Student: The target is a C40 family peptidase from Actinomadura.

Target sequence: MWQYNHADWYVHKVLALAAKYAAPAPSSRGVIAVRAALRWLGTPYSWGGGGPSGPSYGIAQGSGIKGFDCSSLAQYAWAKAGVTIDRVAADQYNDGPHVPRDALQPGDLLFFATNTSDLRTIHHVGIYLGRGRMVHAPQTGDVVRISDFAHNAYRQSQYVGATRPSPTNHHNSQV

Starting binder: QPPDPGDGPDGPVTEEAREEDIRDAFAFLLASPEGSSAELKDFLRDIARNENYKNARELLREMLAAVDAAEAAQ

Co-folded model of the target and the binder:
């Protein structure tokens, strides 16, 4: 039997509680996307690295680093949920319906621009985890991690909206 | 559009922040309808092999043991 300290009783409490309340039901596409991204916690950020199939070597400062950049992590996550989205964050903004802040759900893509009046300046995307947090690949020198979204003044000053990726109709392209 | 190097005020990745990430991810995976003990163990094993989480190995061992104990009880 493992010896537990005070910090670890929380883990056991959460595990026991979730096991009692877990229901055998299909996850939403957003939940599937978050689960996929969380498997890569700690993976290096790589400029230009990554894609729908997983991490890869990037370019420039990412050329020696196998990992994801911000938009390729989003692309990977949503590919695992069966949704193809664009490679670049600014294009991903338009890969589904926009979601108001009070309707955010796990998996929604959160977009950040240096000039909030010009969507062409979108430079970062995160995947909403819930509870005001996001999973993302933030920048060179860092790793895929969970960061505060809702109470981070820098992120809030650049926030320009959220998109919920949606599948294209596979029998009908006109909607 | 290239990511903005040094733009992130997400702070340095401290040992405490790494452990918080592990706990938040674990709680999410536990709460999801498709969460399974096999998936949770795979997640914990992947984290345990990651050099960026080498200082969290005791926590990860304890979490793996908890998943095993919960699995055996069901």
């Amino acid at each position: 039997m493992w010896q537990y300290n005070h910090a670890d009783w929380y883990v056991h409490k959460v595990l026991a509680l979730a096991a009692k309340y877990a229901a055998p039901a299909p996850s939403s596409r957003g939940v599937i996307a978050v689960r996929a991204a969380l498997r890569w916690l700690g993976t290096p950020y790589s400029w230009g690295g990554g894609g729908p199939s997983g991490p890869s070597y990037g370019i420039a400062q990412g050329s020696g680093i196998k990992g994801f950049d911000c938009s390729s992590l989003a692309q990977y996550a949503w590919a695992k949920a069966g949704v193809t989205i664009d490679r670049v964050a600014a294009d991903q903004y338009n890969d589904g319906p926009h979601v108001p802040r009070d309707a955010l759900q796990p998996g929604d893509l959160l977009f950040f621009a240096t000039n909030t009046s010009d969507l062409r300046t979108i430079h970062h995307v995160g995947i909403y985890l819930g509870r005001g947090r996001m999973v993302h690949a933030p920048q060179t020198g860092d790793v895929v991690r969970i960061s505060d979204f809702a109470h981070n003044a820098y992120r809030q000053s650049q926030y320009v909206g959220a998109t919920r990726p949606s599948p294209t109709n596979h029998h009908n392209s006109q909607v | 559009q290239p990511p903005d190097p040094g733009d992130g005020p997400d702070g340095p990745v401290t040992e405490e922040a790494r452990e918080e990430d592990i706990r938040d991810a674990f709680a999410f995976l536990l709460a999801s309808p498709e969460g399974s003990s096999a998936e949770l163990k795979d997640f914990l094993r992947d984290i345990a092999r990651n050099e960026n989480y080498k200082n969290a190995r005791e926590l990860l061992r304890e979490m793996l043991a908890a998943v095993d104990a919960a699995e055996a009880a069901q």

Every structure and binding outcome here is computed, and none is measured.

The first candidate carries Asp24→Glu, Glu34→Asp and Ser37→Phe. Binder Asp24 and Glu34 form salt bridges with target Arg133 and Arg35 respectively, while Ser37 has no steady partner. Is the predicted association less stable?

Tutor: No, more stable, so this becomes the running best. In a shifted pose, Glu24 keeps its bridge and packs against target Leu129 and Ile146. Asp34 keeps its bridge and hydrogen-bonds to target Ala25 and Ser27. Phe37 covers target Val14, Ala18 and Tyr21. Added packing with preserved charge pairs probably helps, though the mutations share the credit.

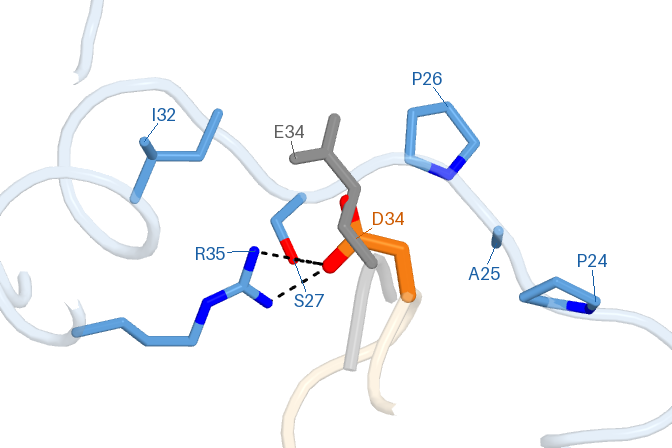
Glu34→Asp near target Ala25, Ser27 and Arg35, with the old side chain gray, the new orange and target residues blue. Here and below, any dashes link polar atoms that lie close in one sampled model; the discussion ignores those that don't recur across predictions.

Student: Next come Leu30→Glu, Gly35→Ser and Met63→His. Leu30 lies against target Lys13, Val14 and Leu17, Gly35 grazes target Tyr21 and Arg35, and Met63 meets target Tyr10. What happens to the modelled complex?

Tutor: It weakens. Glu30 pairs with target Lys13 but leaves Val14, Ser35 hydrogen-bonds to target Lys20 and Tyr21, and His63 moves to target Trp9. The polar gains may not repay the lost hydrophobic packing.

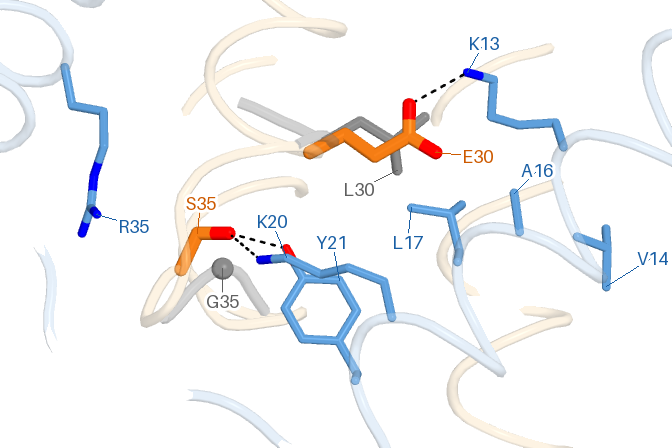
Leu30→Glu and Gly35→Ser near target Lys13, Val14, Lys20 and Tyr21.

Student: Binder Ala31 makes a backbone hydrogen bond to target Lys20. Is Ala31→Val bad news for predicted binding?

Tutor: Neither good nor bad, so alanine stays. The pose shifts and Val31 meets target Pro26, perhaps offsetting contacts lost by binder Leu30.

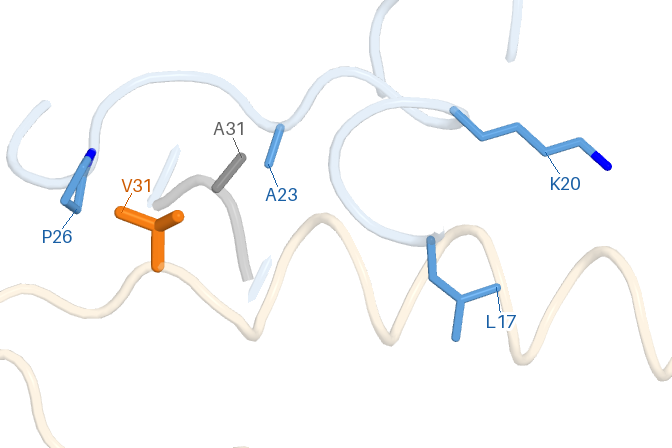
Ala31→Val near target Lys20 and Pro26.

Student: Gly6 has no steady partner, Arg23 hydrogen-bonds to target Tyr10, and Met63 packs against that tyrosine. Do Gly6→Pro, Arg23→Lys and Met63→Glu improve or spoil computed binding?

Tutor: They spoil it badly, and the pose shifts. Pro6 and Lys23 find no lasting contact, while Glu63 stays against target Tyr10. Losing arginine's hydrogen bond and putting charge beside an aromatic ring could both contribute.

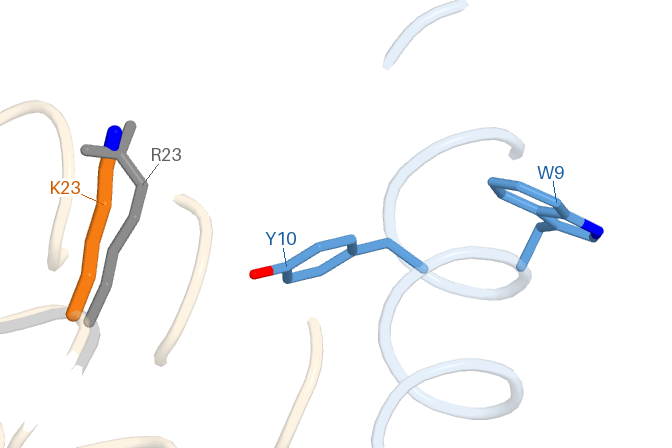
Arg23→Lys near target Trp9 and Tyr10.

Student: Leu29 touches target Leu38, Leu30 sits against the target's Val14 helix, and Ala31 bonds to target Lys20. Do Leu29→Pro, Leu30→Gln and Ala31→Phe destabilize the predicted association?

Tutor: Yes, greatly. Pro29 loses contact, Gln30 moves to target Val31, and Phe31 to target Arg35 and Leu38. Proline lacks the backbone hydrogen that helical bonding needs, so it may distort the binder's first helix, but its effect isn't isolated.

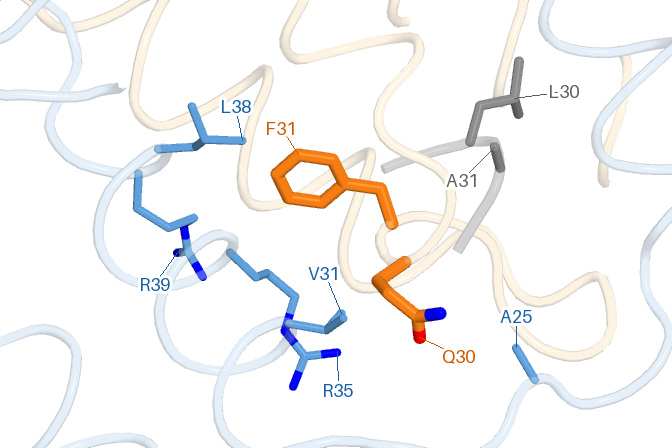
Leu30→Gln and Ala31→Phe near target Val31, Arg35 and Leu38, with the old binder laid onto the new pose.

Student: Gly6 is free, Pro33 nestles against target Ala25 and Ser27, and Asp42 brushes target Arg39. What do Gly6→His, Pro33→Leu and Asp42→Lys do to the complex's expected strength?

Tutor: They lower it, and the pose shifts. His6 stays free, Leu33 gives up a backbone hydrogen bond with target Ala25 and moves to Arg35, and Lys42 puts positive charge near target Arg39. A loosened loop and repulsion are both plausible causes.

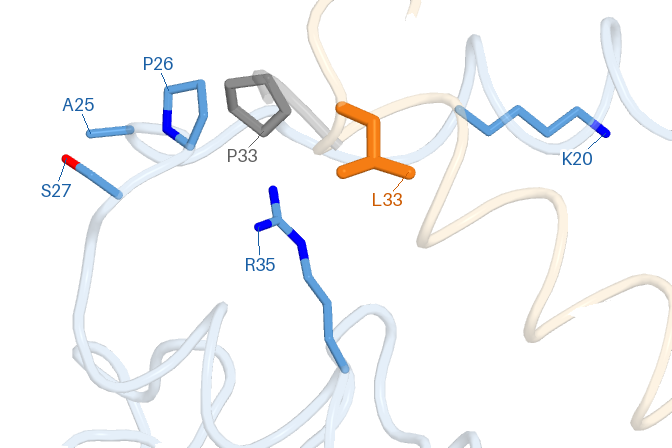
Pro33→Leu near target Ala25, Ser27 and Arg35.

Student: Phe37 covers target Val14, Ala18 and Tyr21. Is Phe37→Trp bad news in the model?

Tutor: It makes little difference, so phenylalanine stays. Trp37 holds no steady contact, and the contacts don't explain why that costs so little.

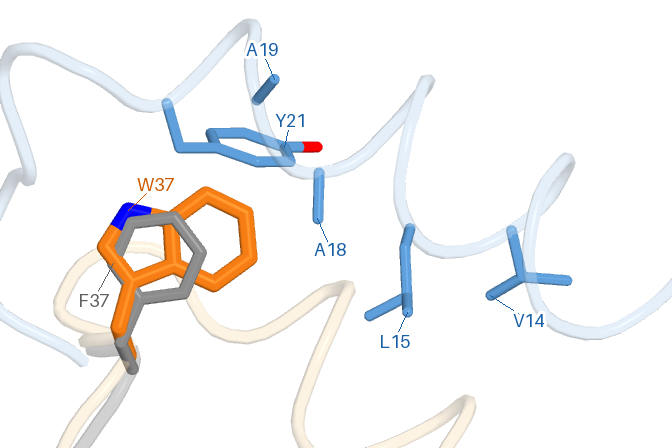
Phe37→Trp near target Val14, Ala18 and Tyr21.

Student: Gly11 makes a backbone hydrogen bond to target Arg145, Asn52 bonds to target Gly42, and Tyr53 rests on target Leu41 and Gly42. Do Gly11→Trp, Asn52→Tyr and Tyr53→Met help or hurt predicted binding?

Tutor: Seemingly neither, and none is kept. Trp11 meets target Gln139, Gly141 and Asp142, Tyr52 meets Gly42 and Val143, and Met53 retains Leu41. New packing may balance the lost hydrogen bonds.

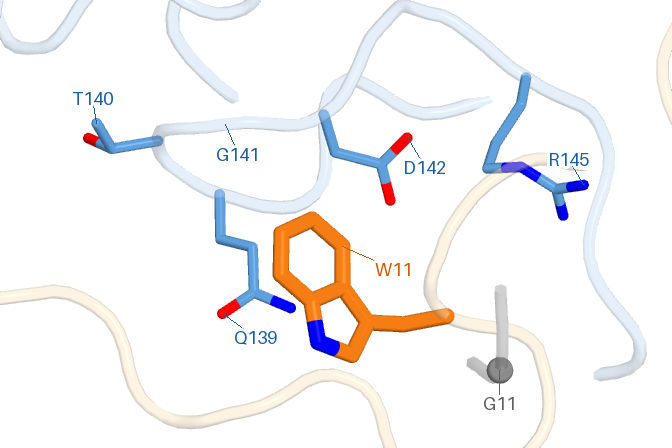
Gly11→Trp near target Gln139, Asp142 and Arg145.

Student: Pro12 only skims target Arg145. Does Pro12→Glu make the computed association less stable?

Tutor: No, it is about the same, and proline stays. Glu12 also just skims the arginine; opposite charges probably offer little without a close pairing.

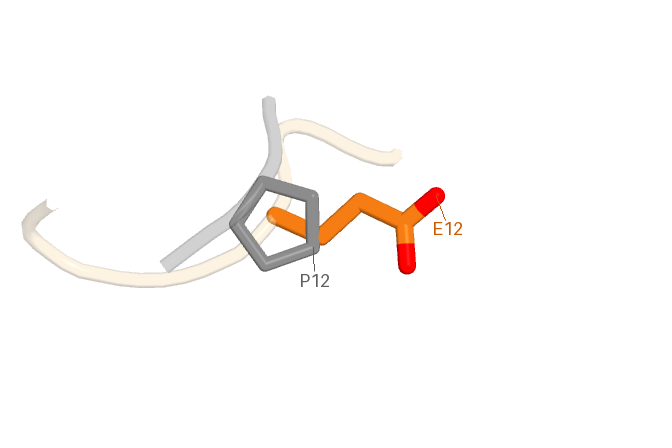
Pro12→Glu, with no target residue close enough to draw.

Student: Glu24 bridges to target Arg133, Ala65 has no steady partner, and Ala66 touches target Tyr10 and Val11. How do Glu24→Gln, Ala65→Gly and Ala66→Val affect the modelled complex?

Tutor: They weaken it. Neutral Gln24 touches target Arg133 without a salt bridge and leaves Leu129 and Ile146. Val66 keeps only target Tyr10, and Gly65 stays free. The lost charge pair is a likely cause, though glycine may also loosen the binder's third helix.

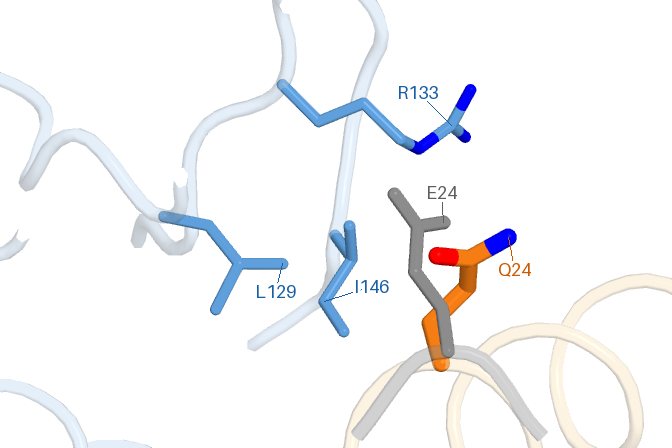
Glu24→Gln near target Leu129, Arg133 and Ile146.

Student: Leu40 leans on target Tyr21. Is Leu40→Phe bad news for predicted binding?

Tutor: Yes, very bad. Phe40 makes no steady contact, the pose shifts, and binder Leu30 loses target Lys13 and Val14. The rigid ring probably fits poorly where leucine's branched shape sits well.

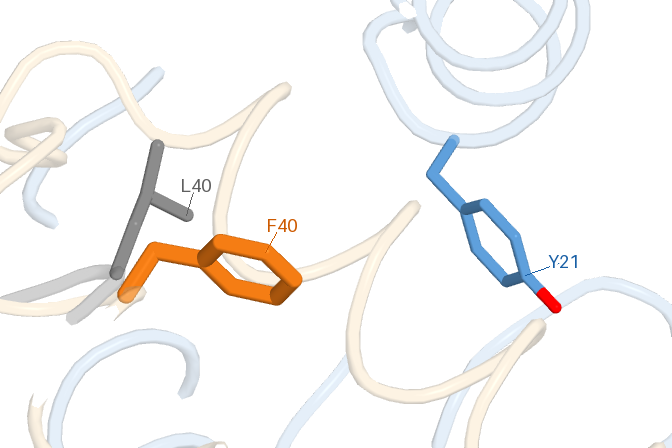
Leu40→Phe near target Tyr21.

Student: Leu30 packs against target Val14 and Leu17, Asp34 pairs with target Arg35, and Leu40 meets target Tyr21. Do Leu30→Phe, Asp34→Arg and Leu40→Ala improve or spoil expected binding?

Tutor: They spoil it severely, with another shift in pose. Phe30 moves to target Leu15, Ala40 loses contact, and Arg34 scarcely reaches target Arg35. Reversing that charge and losing both leucines' fit could each matter.

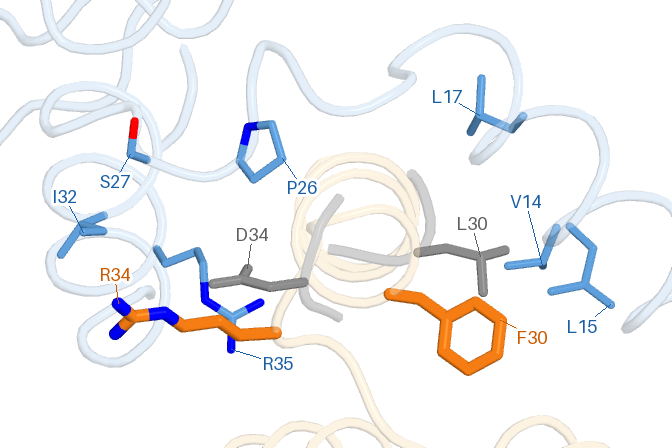
Asp34→Arg and Leu30→Phe near target Val14, Leu15, Ser27 and Arg35.

Student: Phe37 still lies against target Val14, Ala18 and Tyr21. Does Phe37→Ser destabilize the predicted association?

Tutor: Yes. Ser37 has no steady contact, and this lone reversal shows that phenylalanine contributes in the model. Since tryptophan is tolerated without steady contacts, hydrophobic bulk may matter more than the exact partners.

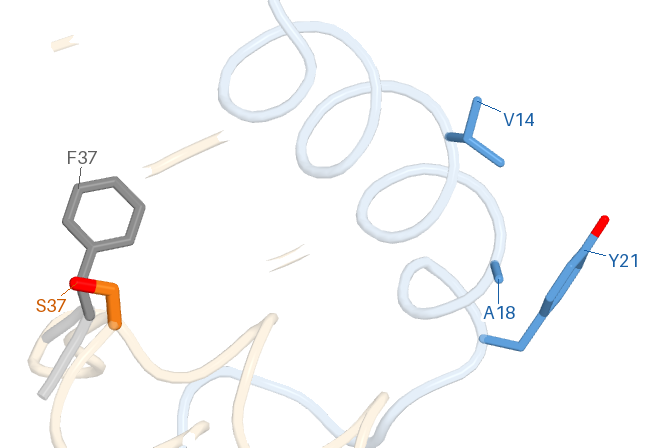
Phe37→Ser near target Val14, Ala18 and Tyr21.

Student: Binder Asp21 packs against target Ile146 and hydrogen-bonds to its backbone. What does Asp21→Ser do to the computed complex?

Tutor: It strengthens it, and this becomes the running best. Ser21 keeps the packing without the hydrogen bond, while binder Glu20 gains a salt bridge to target Arg133. A small, neutral residue may sit more easily beside isoleucine and let its acidic neighbor settle.

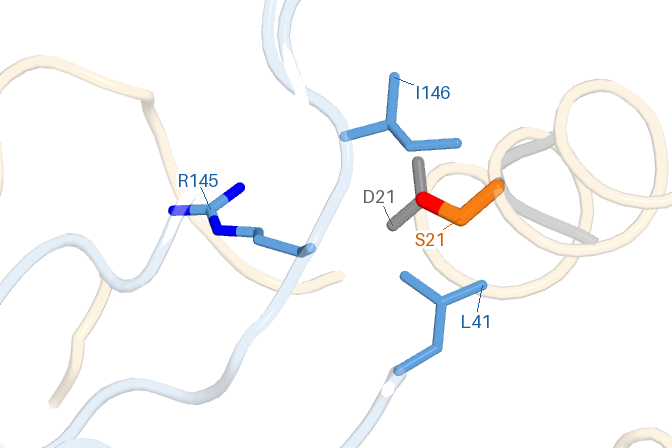
Asp21→Ser near target Leu41, Arg145 and Ile146.

Student: Ser32 makes a backbone hydrogen bond to target Lys20 and touches target Arg35. Is Ser32→Asp bad news for predicted binding?

Tutor: Yes. Asp32 bonds to target Ser27 and bridges to Arg35, but the Lys20 bond disappears, and binder Asp34 loses its own bridge. The acids seem to compete for the same arginine.

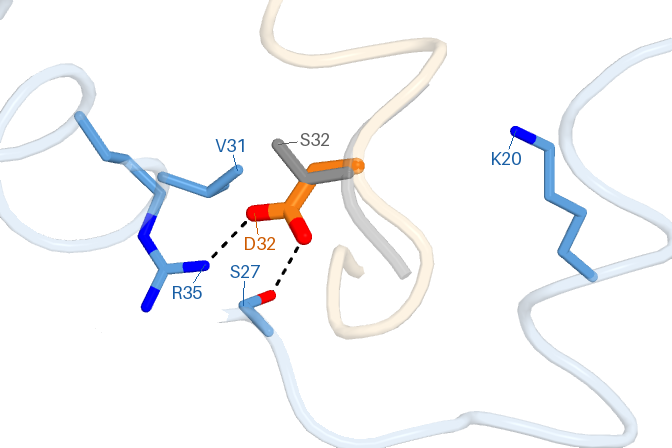
Ser32→Asp near target Lys20, Ser27 and Arg35.

Student: Gly35 is barely in reach of target Tyr21. Does Gly35→Met help or hurt modelled binding?

Tutor: It hurts. Met35 packs against target Arg35, but binder Leu30 and Ala31 lose their backbone hydrogen bonds to target Tyr21 and Lys20. This loop may need glycine's flexibility, which also fits the weaker candidate containing Ser35.

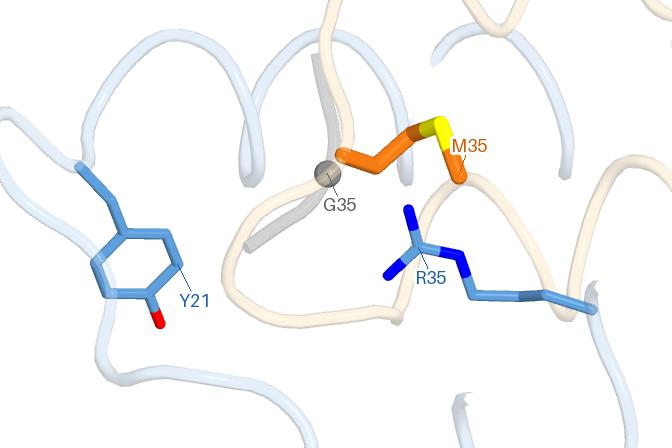
Gly35→Met near target Tyr21 and Arg35.

Student: Which design is best overall?

Tutor: The one carrying Asp21→Ser, Asp24→Glu, Glu34→Asp and Ser37→Phe, predicted to bind far better than the start.

Final binder: QPPDPGDGPDGPVTEEAREESIREAFAFLLASPDGSFAELKDFLRDIARNENYKNARELLREMLAAVDAAEAAQ

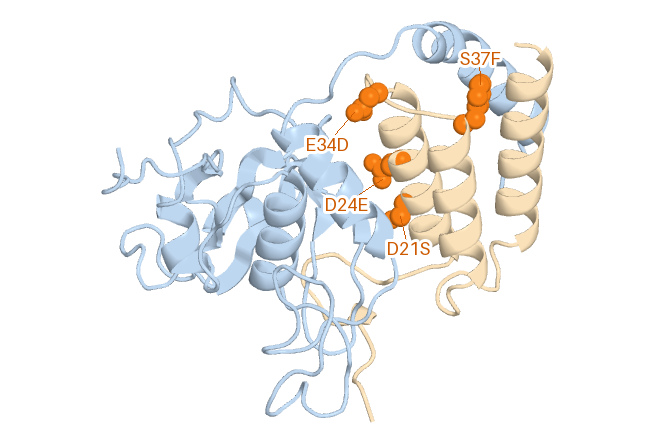
The final complex, with the target pale blue, the binder pale orange and the changed side chains as orange spheres.

Student: What does this target want from a binder?

Tutor: The predictions favor a hydrophobic center flanked by acids. Binder Phe28, never varied, rests among target Val31, Val34, Leu38, Pro106 and Leu129. Leucines at binder positions 30 and 40 and a large aromatic at 37 cover the target helix running through Val14 and Tyr21. Binder Glu20 and Glu24 pair with target Arg133, Asp34 and Glu39 with Arg35, Asp46 with Arg39, and Asp10 with Arg155. Small, neutral Ser21 suits target Ile146, and the binder's Ser32, Pro33 and Gly35 appear to preserve the backbone hydrogen bonds around their loop.

The predictions disfavor phenylalanine at binder position 40, serine at 37, an extra acid at 32 and bulk at 35. Less certainly, since these mutations come in groups, they argue against proline at 29, replacing Leu30 or Arg23, neutralizing Glu24, and placing positive charges beside the target's arginines.